# Substitutions in a minibinder against a spinach protein

The target was the activity-regulated cytoskeleton-associated protein-like protein of *Spinacia oleracea*.

Target sequence: MFFDGKGNPKQHVAHFIETCNNAGTEGDLLVKQFVRSLKEVAFDWYTDELAPGSIDSWDQMEKMFLNRFFNTRRIVSMLELTQTNQLEGEPVVEYIDRWRTLSLQCKDHLHETSAIDMCIQGMDWDLVYILQGIRPRTIQDLATRAHEMENSLANHEEKSD

Starting binder: QSRYDYRIFFRKLIVNGRKAFIYVFEDEDGERYYIGKEKNFNSPVFLYKDGELEQYKADDDGNLVKISPDDYPDLYEAVLKFIKELQ

Backbone model:
């Protein structure tokens, strides 16, 4: 089984270890065999990005591999989530649905209050101002409240004369 | 039960008269990274180690690429100040 830098790095490690346990492989041979399981970006990482002699044990290999292919992707996913904003002309409920979809792709479990606060910060400014005062308890409550406030703002603007 | 649960908290900041936020992500081992966000701007990731603040952006392949503080100088300064105040 090969890892090219795009799959599930934790699953790859677990499968590799299971395969090596069945064959009785241990110690220094694990590191050498693991390198043979790498291709494309993952092999290039081993040959080009690692300092020569930086890996002397399986524990070091596993740590550096997961740092490069799991932790980096975890951070990048969270970065994408924080950069997700309500688009011009996008109904807030559609924005919240997009945000939720991206949040489910993150490997980490977000506290509900943190998720609500993060989602609100990407909304149109008028909604951010109102919703921070309301403090919804769930993402579902957030969606309901945000929709109500967006409609209220739209009706007020149309009838303000 | 998740081994990779992150705690998220944030602080509102004012950067040159505009609102900004610093998200602090901390895993169960206490390892942290920071994301600074100004509304409607792409935000870098910050790592703080040994008194040095480094910042990164994601490339098209999903890798973190180190970037210059000159790319987001006001946000960089605000994040650095915030982290030092946590010390």

All structures and binding changes here were computed, not measured.

## Y4->W/I35->S/K37->H

In the starting binder, loop residue Y4 touched target F70. On strand 3, I35 lay against target M78, L79 and T82, and K37 hydrogen-bonded to target N85 and the T82 backbone. Together, the substitutions greatly decreased predicted affinity.

No reliable pose emerged. Serine probably removed hydrophobic contact and histidine may have lacked lysine's reach, but their effects were not separated.

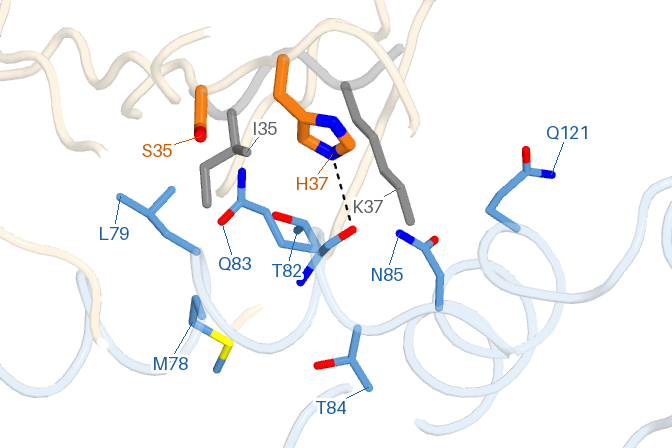
K37->H and I35->S beside target M78, L79, T82 and N85, with old side chains gray, new ones orange and target residues blue. The close-ups each come from a single predicted structure, whose polar contacts are dashed; the text follows the consensus of the predictions, so the two can differ.

## F21->E/L64->Y

Binder F21, on strand 2, touched target Q121, while L64, on strand 6, met target T72, I75 and V76. Modelled binding fell sharply relative to the parent sequence, the best design so far.

This mutant could not be placed confidently either. The added charge or tyrosine's bulk may have been responsible.

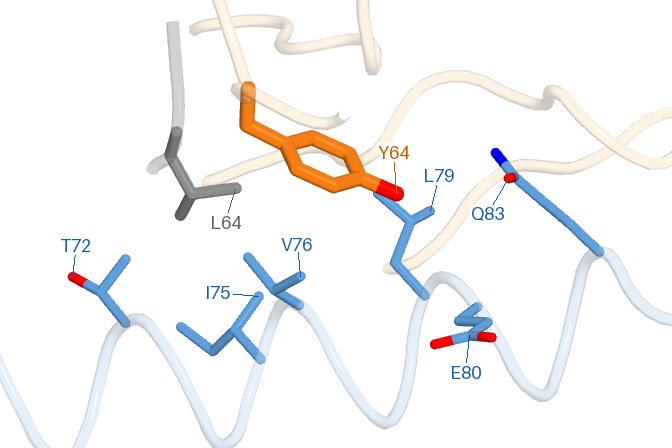
L64->Y laid onto the earlier pose, near target T72, I75 and V76.

## D5->L/Y6->I/F10->I

In the binder's N-terminal loop, D5 grazed target H109, and Y6 touched target D108 and hydrogen-bonded to R74. Strand 1's F10 met target D117. The mutant was predicted to bind more tightly and became the parent sequence.

L5 brushed target H109 and H111, I6 brushed H111, and I10 rested against Q121. These light contacts did not readily explain the gain.

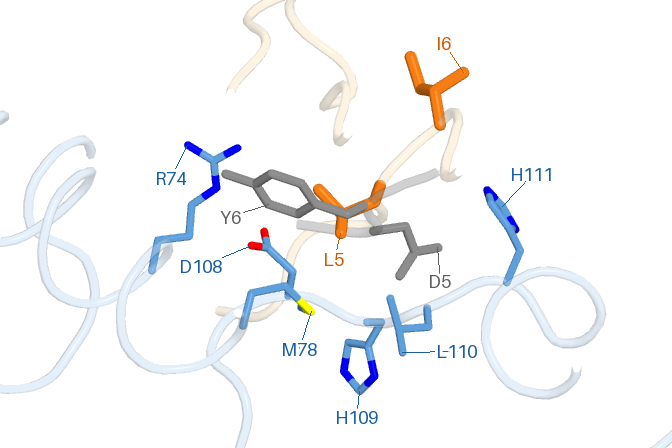
Y6->I and D5->L near target R74, D108, H109 and H111, with the old binder laid onto the new pose.

## Y33->R/F41->L

Binder Y33, on strand 3, covered target I75 and M78; loop residue F41 had no steady partner. The pair strongly reduced computed affinity.

R33 kept only target I75, L41 stayed unengaged, and binder F25 lost target T82 and M118. A charged side chain probably suited this hydrophobic helix face poorly.

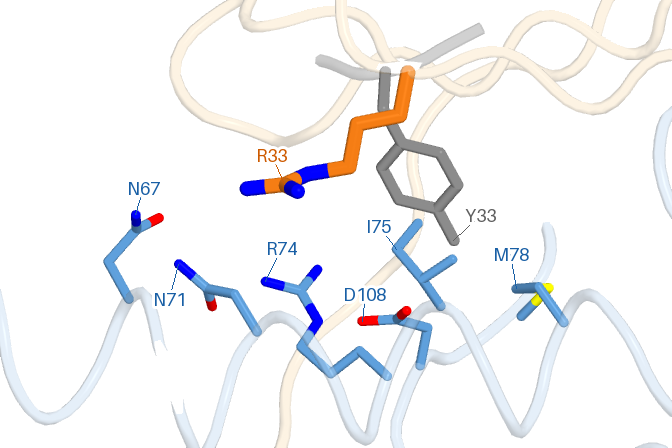
Y33->R near target R74, I75 and M78.

## E28->P/K49->R

Neither binder E28, in a loop, nor K49, on strand 4, touched the target consistently. Predicted binding moved upward, and both substitutions were carried forward.

R49 hydrogen-bonded to target T72 and lay against I75, while binder R3, Y4 and L5 gained contacts with the target's K107–H111 loop. Arginine's broad guanidinium may have helped, or P28, still without a partner, may have stiffened its own loop.

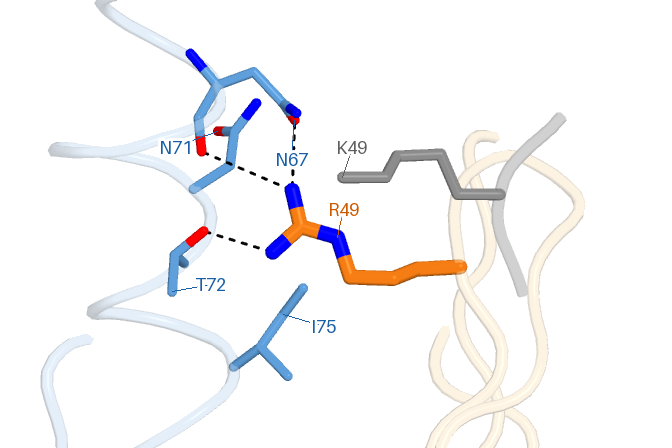
K49->R near target T72 and I75, with the old binder laid onto the new pose.

## Y33->F/I35->L

Binder Y33 contacted target I75 and M78, and I35 met target L79 and T82. This mutant was expected to bind far less tightly than the parent sequence.

F33 lost target I75, and L35 traded target T82 for M78. Both remained hydrophobic, suggesting that tyrosine's hydroxyl or isoleucine's branching mattered.

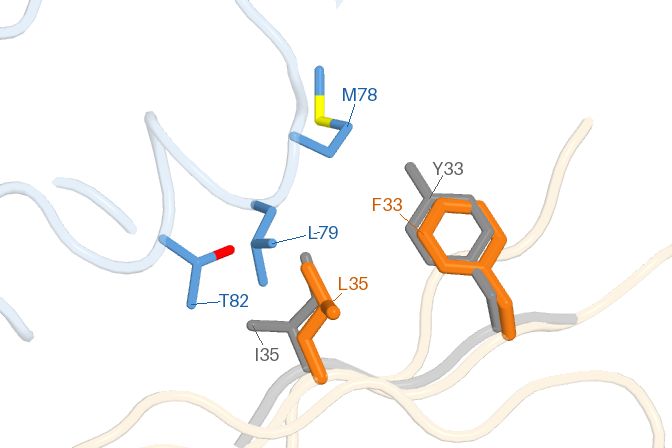
I35->L and Y33->F near target M78, L79 and T82, with the old binder laid onto the new pose.

## I10->Q/Y23->Q/F41->N

Binder I10 touched target D117 and Q121, strand 2's Y23 bridged target T82, M118 and Q121, and F41 now met target N85. The substitutions cut predicted affinity severely.

The pose shifted, leaving the glutamines only glancing contacts and N41 no steady one. Flexible amides probably could not replace the lost nonpolar surface.

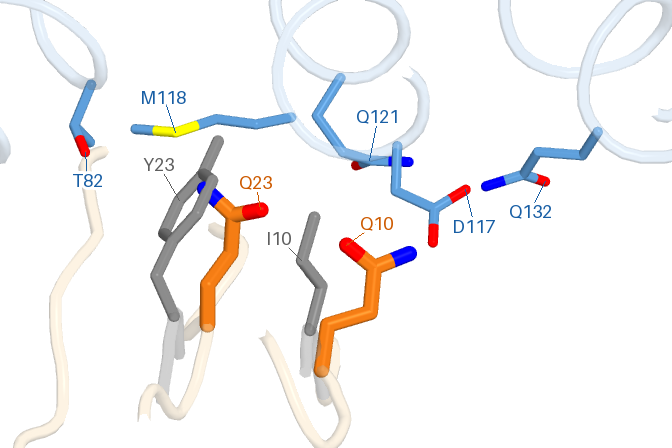
Y23->Q and I10->Q near target T82, D117, M118 and Q121.

## K37->S

Binder K37 donated hydrogen bonds to target N85 and the T82 backbone. With serine, modelled binding moved downward.

S37 made no lasting contact, probably being too short to span the gap. A need for reach would also fit the earlier histidine mutant.

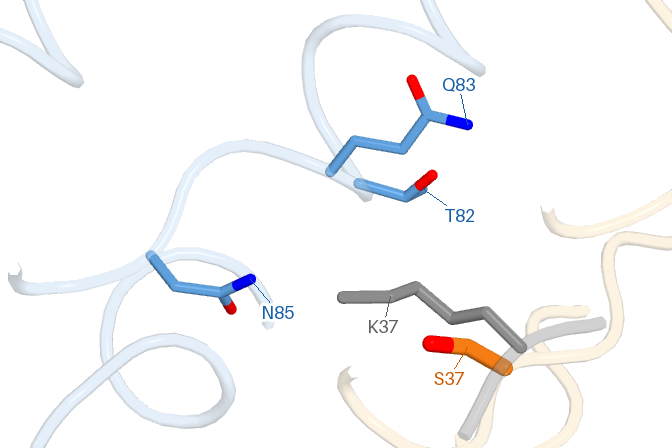
K37->S near target T82, Q83 and N85.

## V45->A

Binder V45, on strand 4, only skimmed target L79 and Q83. The alanine mutant was predicted to bind much less tightly.

A45 settled against target Q83, while the distant binder I6 lost its backbone hydrogen bond to target H111. Local contacts did not explain the loss; valine, a good strand former, may have supported the sheet.

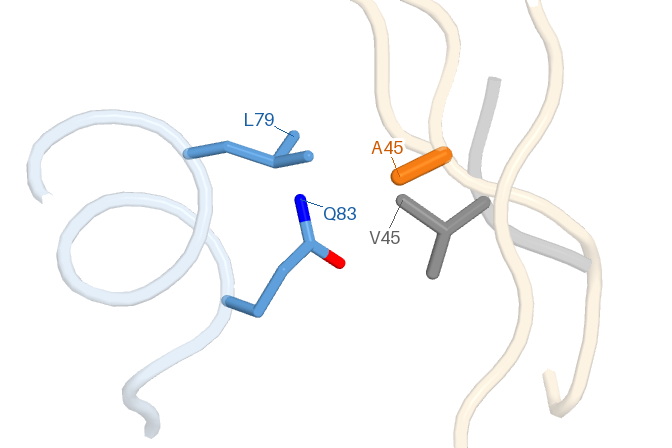
V45->A near target L79 and Q83.

## Y33->M

Binder Y33, lying over target I75 and M78, was here replaced alone. The substitution greatly lowered computed affinity.

M33 kept those partners and added target R74, though binder Y4, K39 and R49 lost hydrogen bonds. Alongside the arginine and phenylalanine mutants, this suggested a preference for tyrosine's particular shape and polarity.

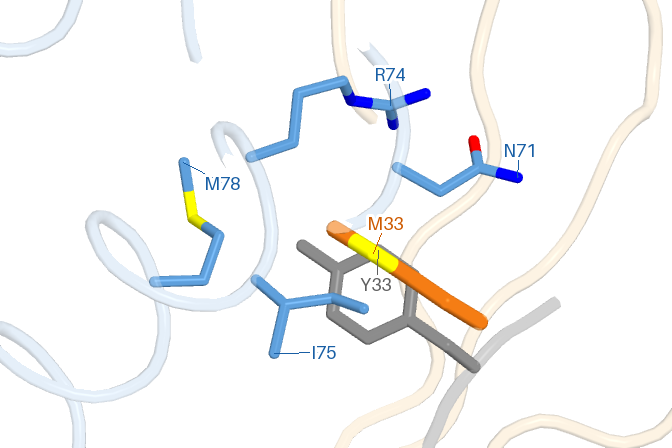
Y33->M near target R74, I75 and M78.

## Y4->S

Binder Y4 leaned on target R74, and its backbone hydrogen-bonded to target D108 and H109. Predicted binding moved neither up nor down appreciably, and Y4 was retained.

S4 preserved the backbone pairing with target H109, so the ring seemed dispensable.

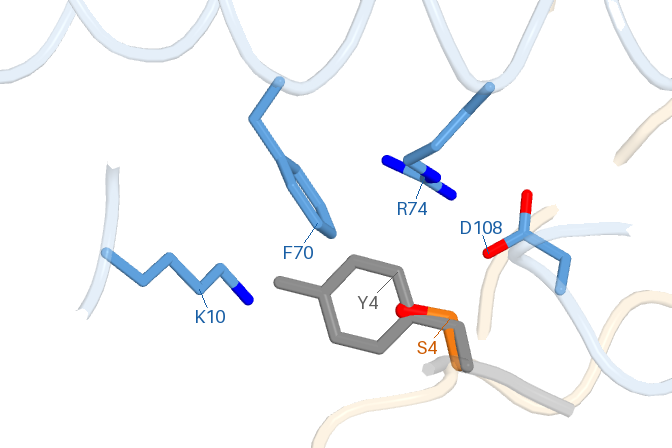
Y4->S near target F70, R74 and D108.

## R3->E

Binder loop residue R3 touched target K107 and hydrogen-bonded to H109. The mutant was expected to bind about as tightly as the parent sequence, which stayed unchanged.

E3 had no steady partner, but binder F25, I35 and Y56 gained hydrophobic contacts. Either these compensated or the arginine contributed little.

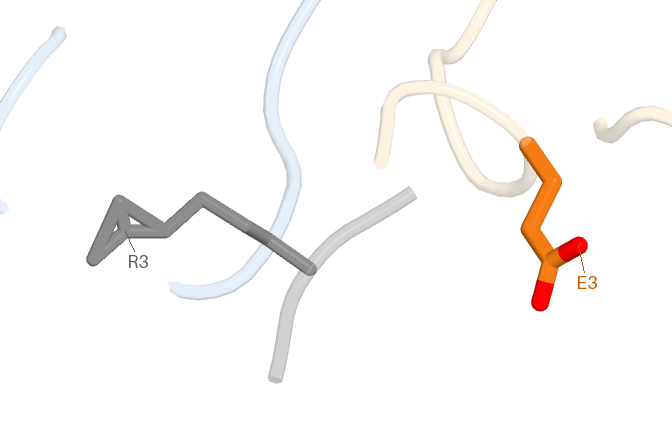
R3->E, with the old binder laid onto the new pose and no target residue close enough to draw.

## K39->P

Binder loop residue K39 lay against target W125 and hydrogen-bonded to the target backbone at Q121 and M123. Modelled binding declined with proline.

P39 held none of these contacts, and binder F21 also lost target W125. The missing lysine or proline's backbone constraint could have been responsible.

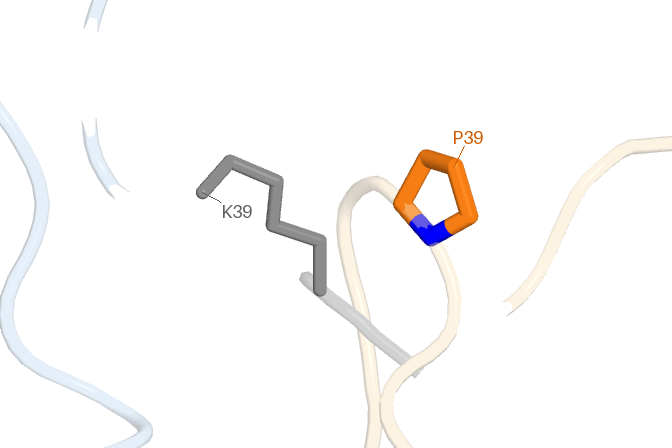
K39->P, with the old binder laid onto the new pose and no target residue close enough to draw.

## L64->V

Binder L64 by now touched only target L79. The valine mutant was predicted to bind more tightly and became the parent sequence.

The pose shifted: V64 nestled against target T72, R73 and V76, and its backbone hydrogen-bonded to target R68. Binder I35 and V45 gained contacts, although K39 lost its hydrogen bonds. A smaller side chain may have let the sheet settle against the target helix, consistent with the poor showing of the mutant carrying Y64.

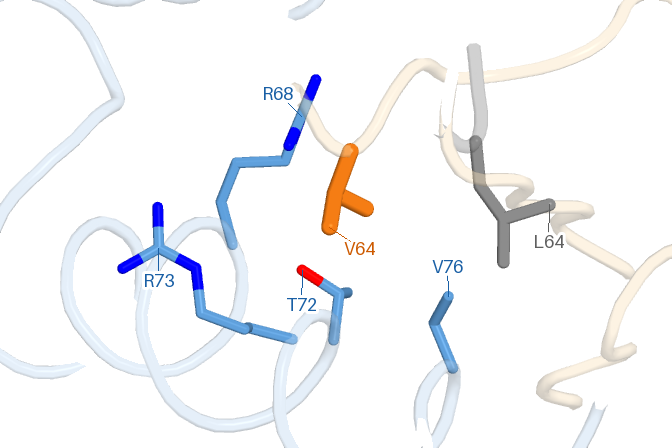
L64->V near target R68, T72, R73 and V76, with the old binder laid onto the new pose.

## F21->R/Y23->L

Binder F21 grazed target Q121, while Y23 still spanned target T82, M118 and Q121. The pair sharply decreased predicted affinity.

R21 hydrogen-bonded to target Q121 and reached W125, but L23 lost target M118 and scarcely met its other partners. Losing the tyrosine ring probably outweighed the new bonds, though neither substitution was tested alone.

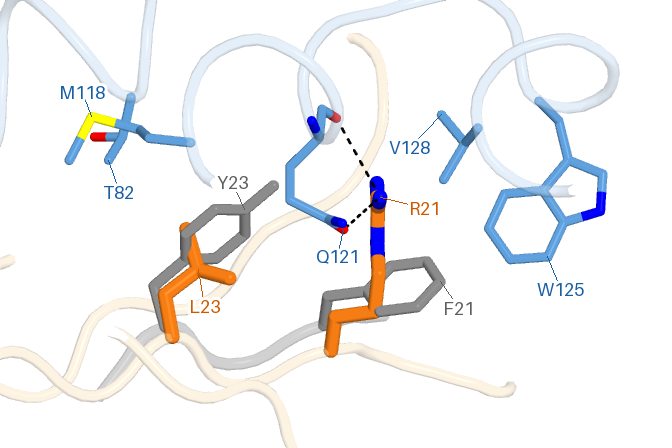
Y23->L and F21->R near target T82, M118, Q121 and W125.

## The final design

The best design carried D5->L/Y6->I/F10->I/E28->P/K49->R/L64->V. Its interface was confidently modelled, and its predicted binding was far stronger than the starting binder's.

Final binder: QSRYLIRIFIRKLIVNGRKAFIYVFEDPDGERYYIGKEKNFNSPVFLYRDGELEQYKADDDGNVVKISPDDYPDLYEAVLKFIKELQ

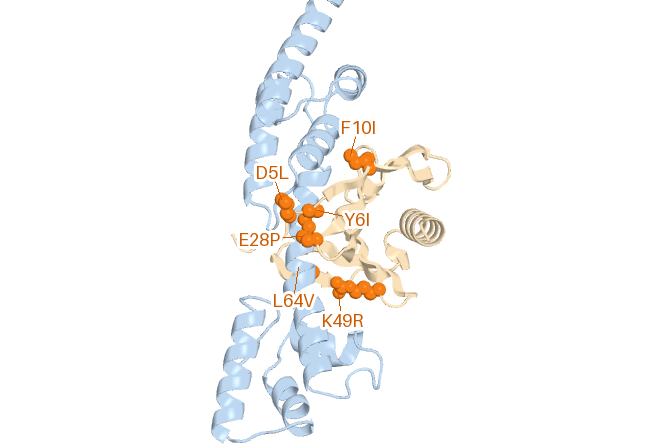
The final complex, with target pale blue, binder pale orange and substituted side chains as orange spheres.

## What the target wants from a binder

The predictions favored a sheet presenting closely fitted nonpolar surface to the target's helices: binder Y33 over target I75 and M78, β-branched I35 and V45 around target L79, and compact V64 near target T72 and V76. Binder I8 and the aromatic Y23 and F25 covered target M118, although I8 and F25 were never varied.

At the edges, the favored design used binder K37's long hydrogen-bond donor to reach target T82 and N85, and paired the backbone of binder Y4 and I6 with target H109 and H111. Binder positions 3 and 4 tolerated very different side chains.

The predictions argued against replacing binder Y33, shortening K37 or V45, or putting proline at 39. Less directly, the combined mutants warned against charged or small polar residues in the hydrophobic center, and against removing the ring at binder position 23.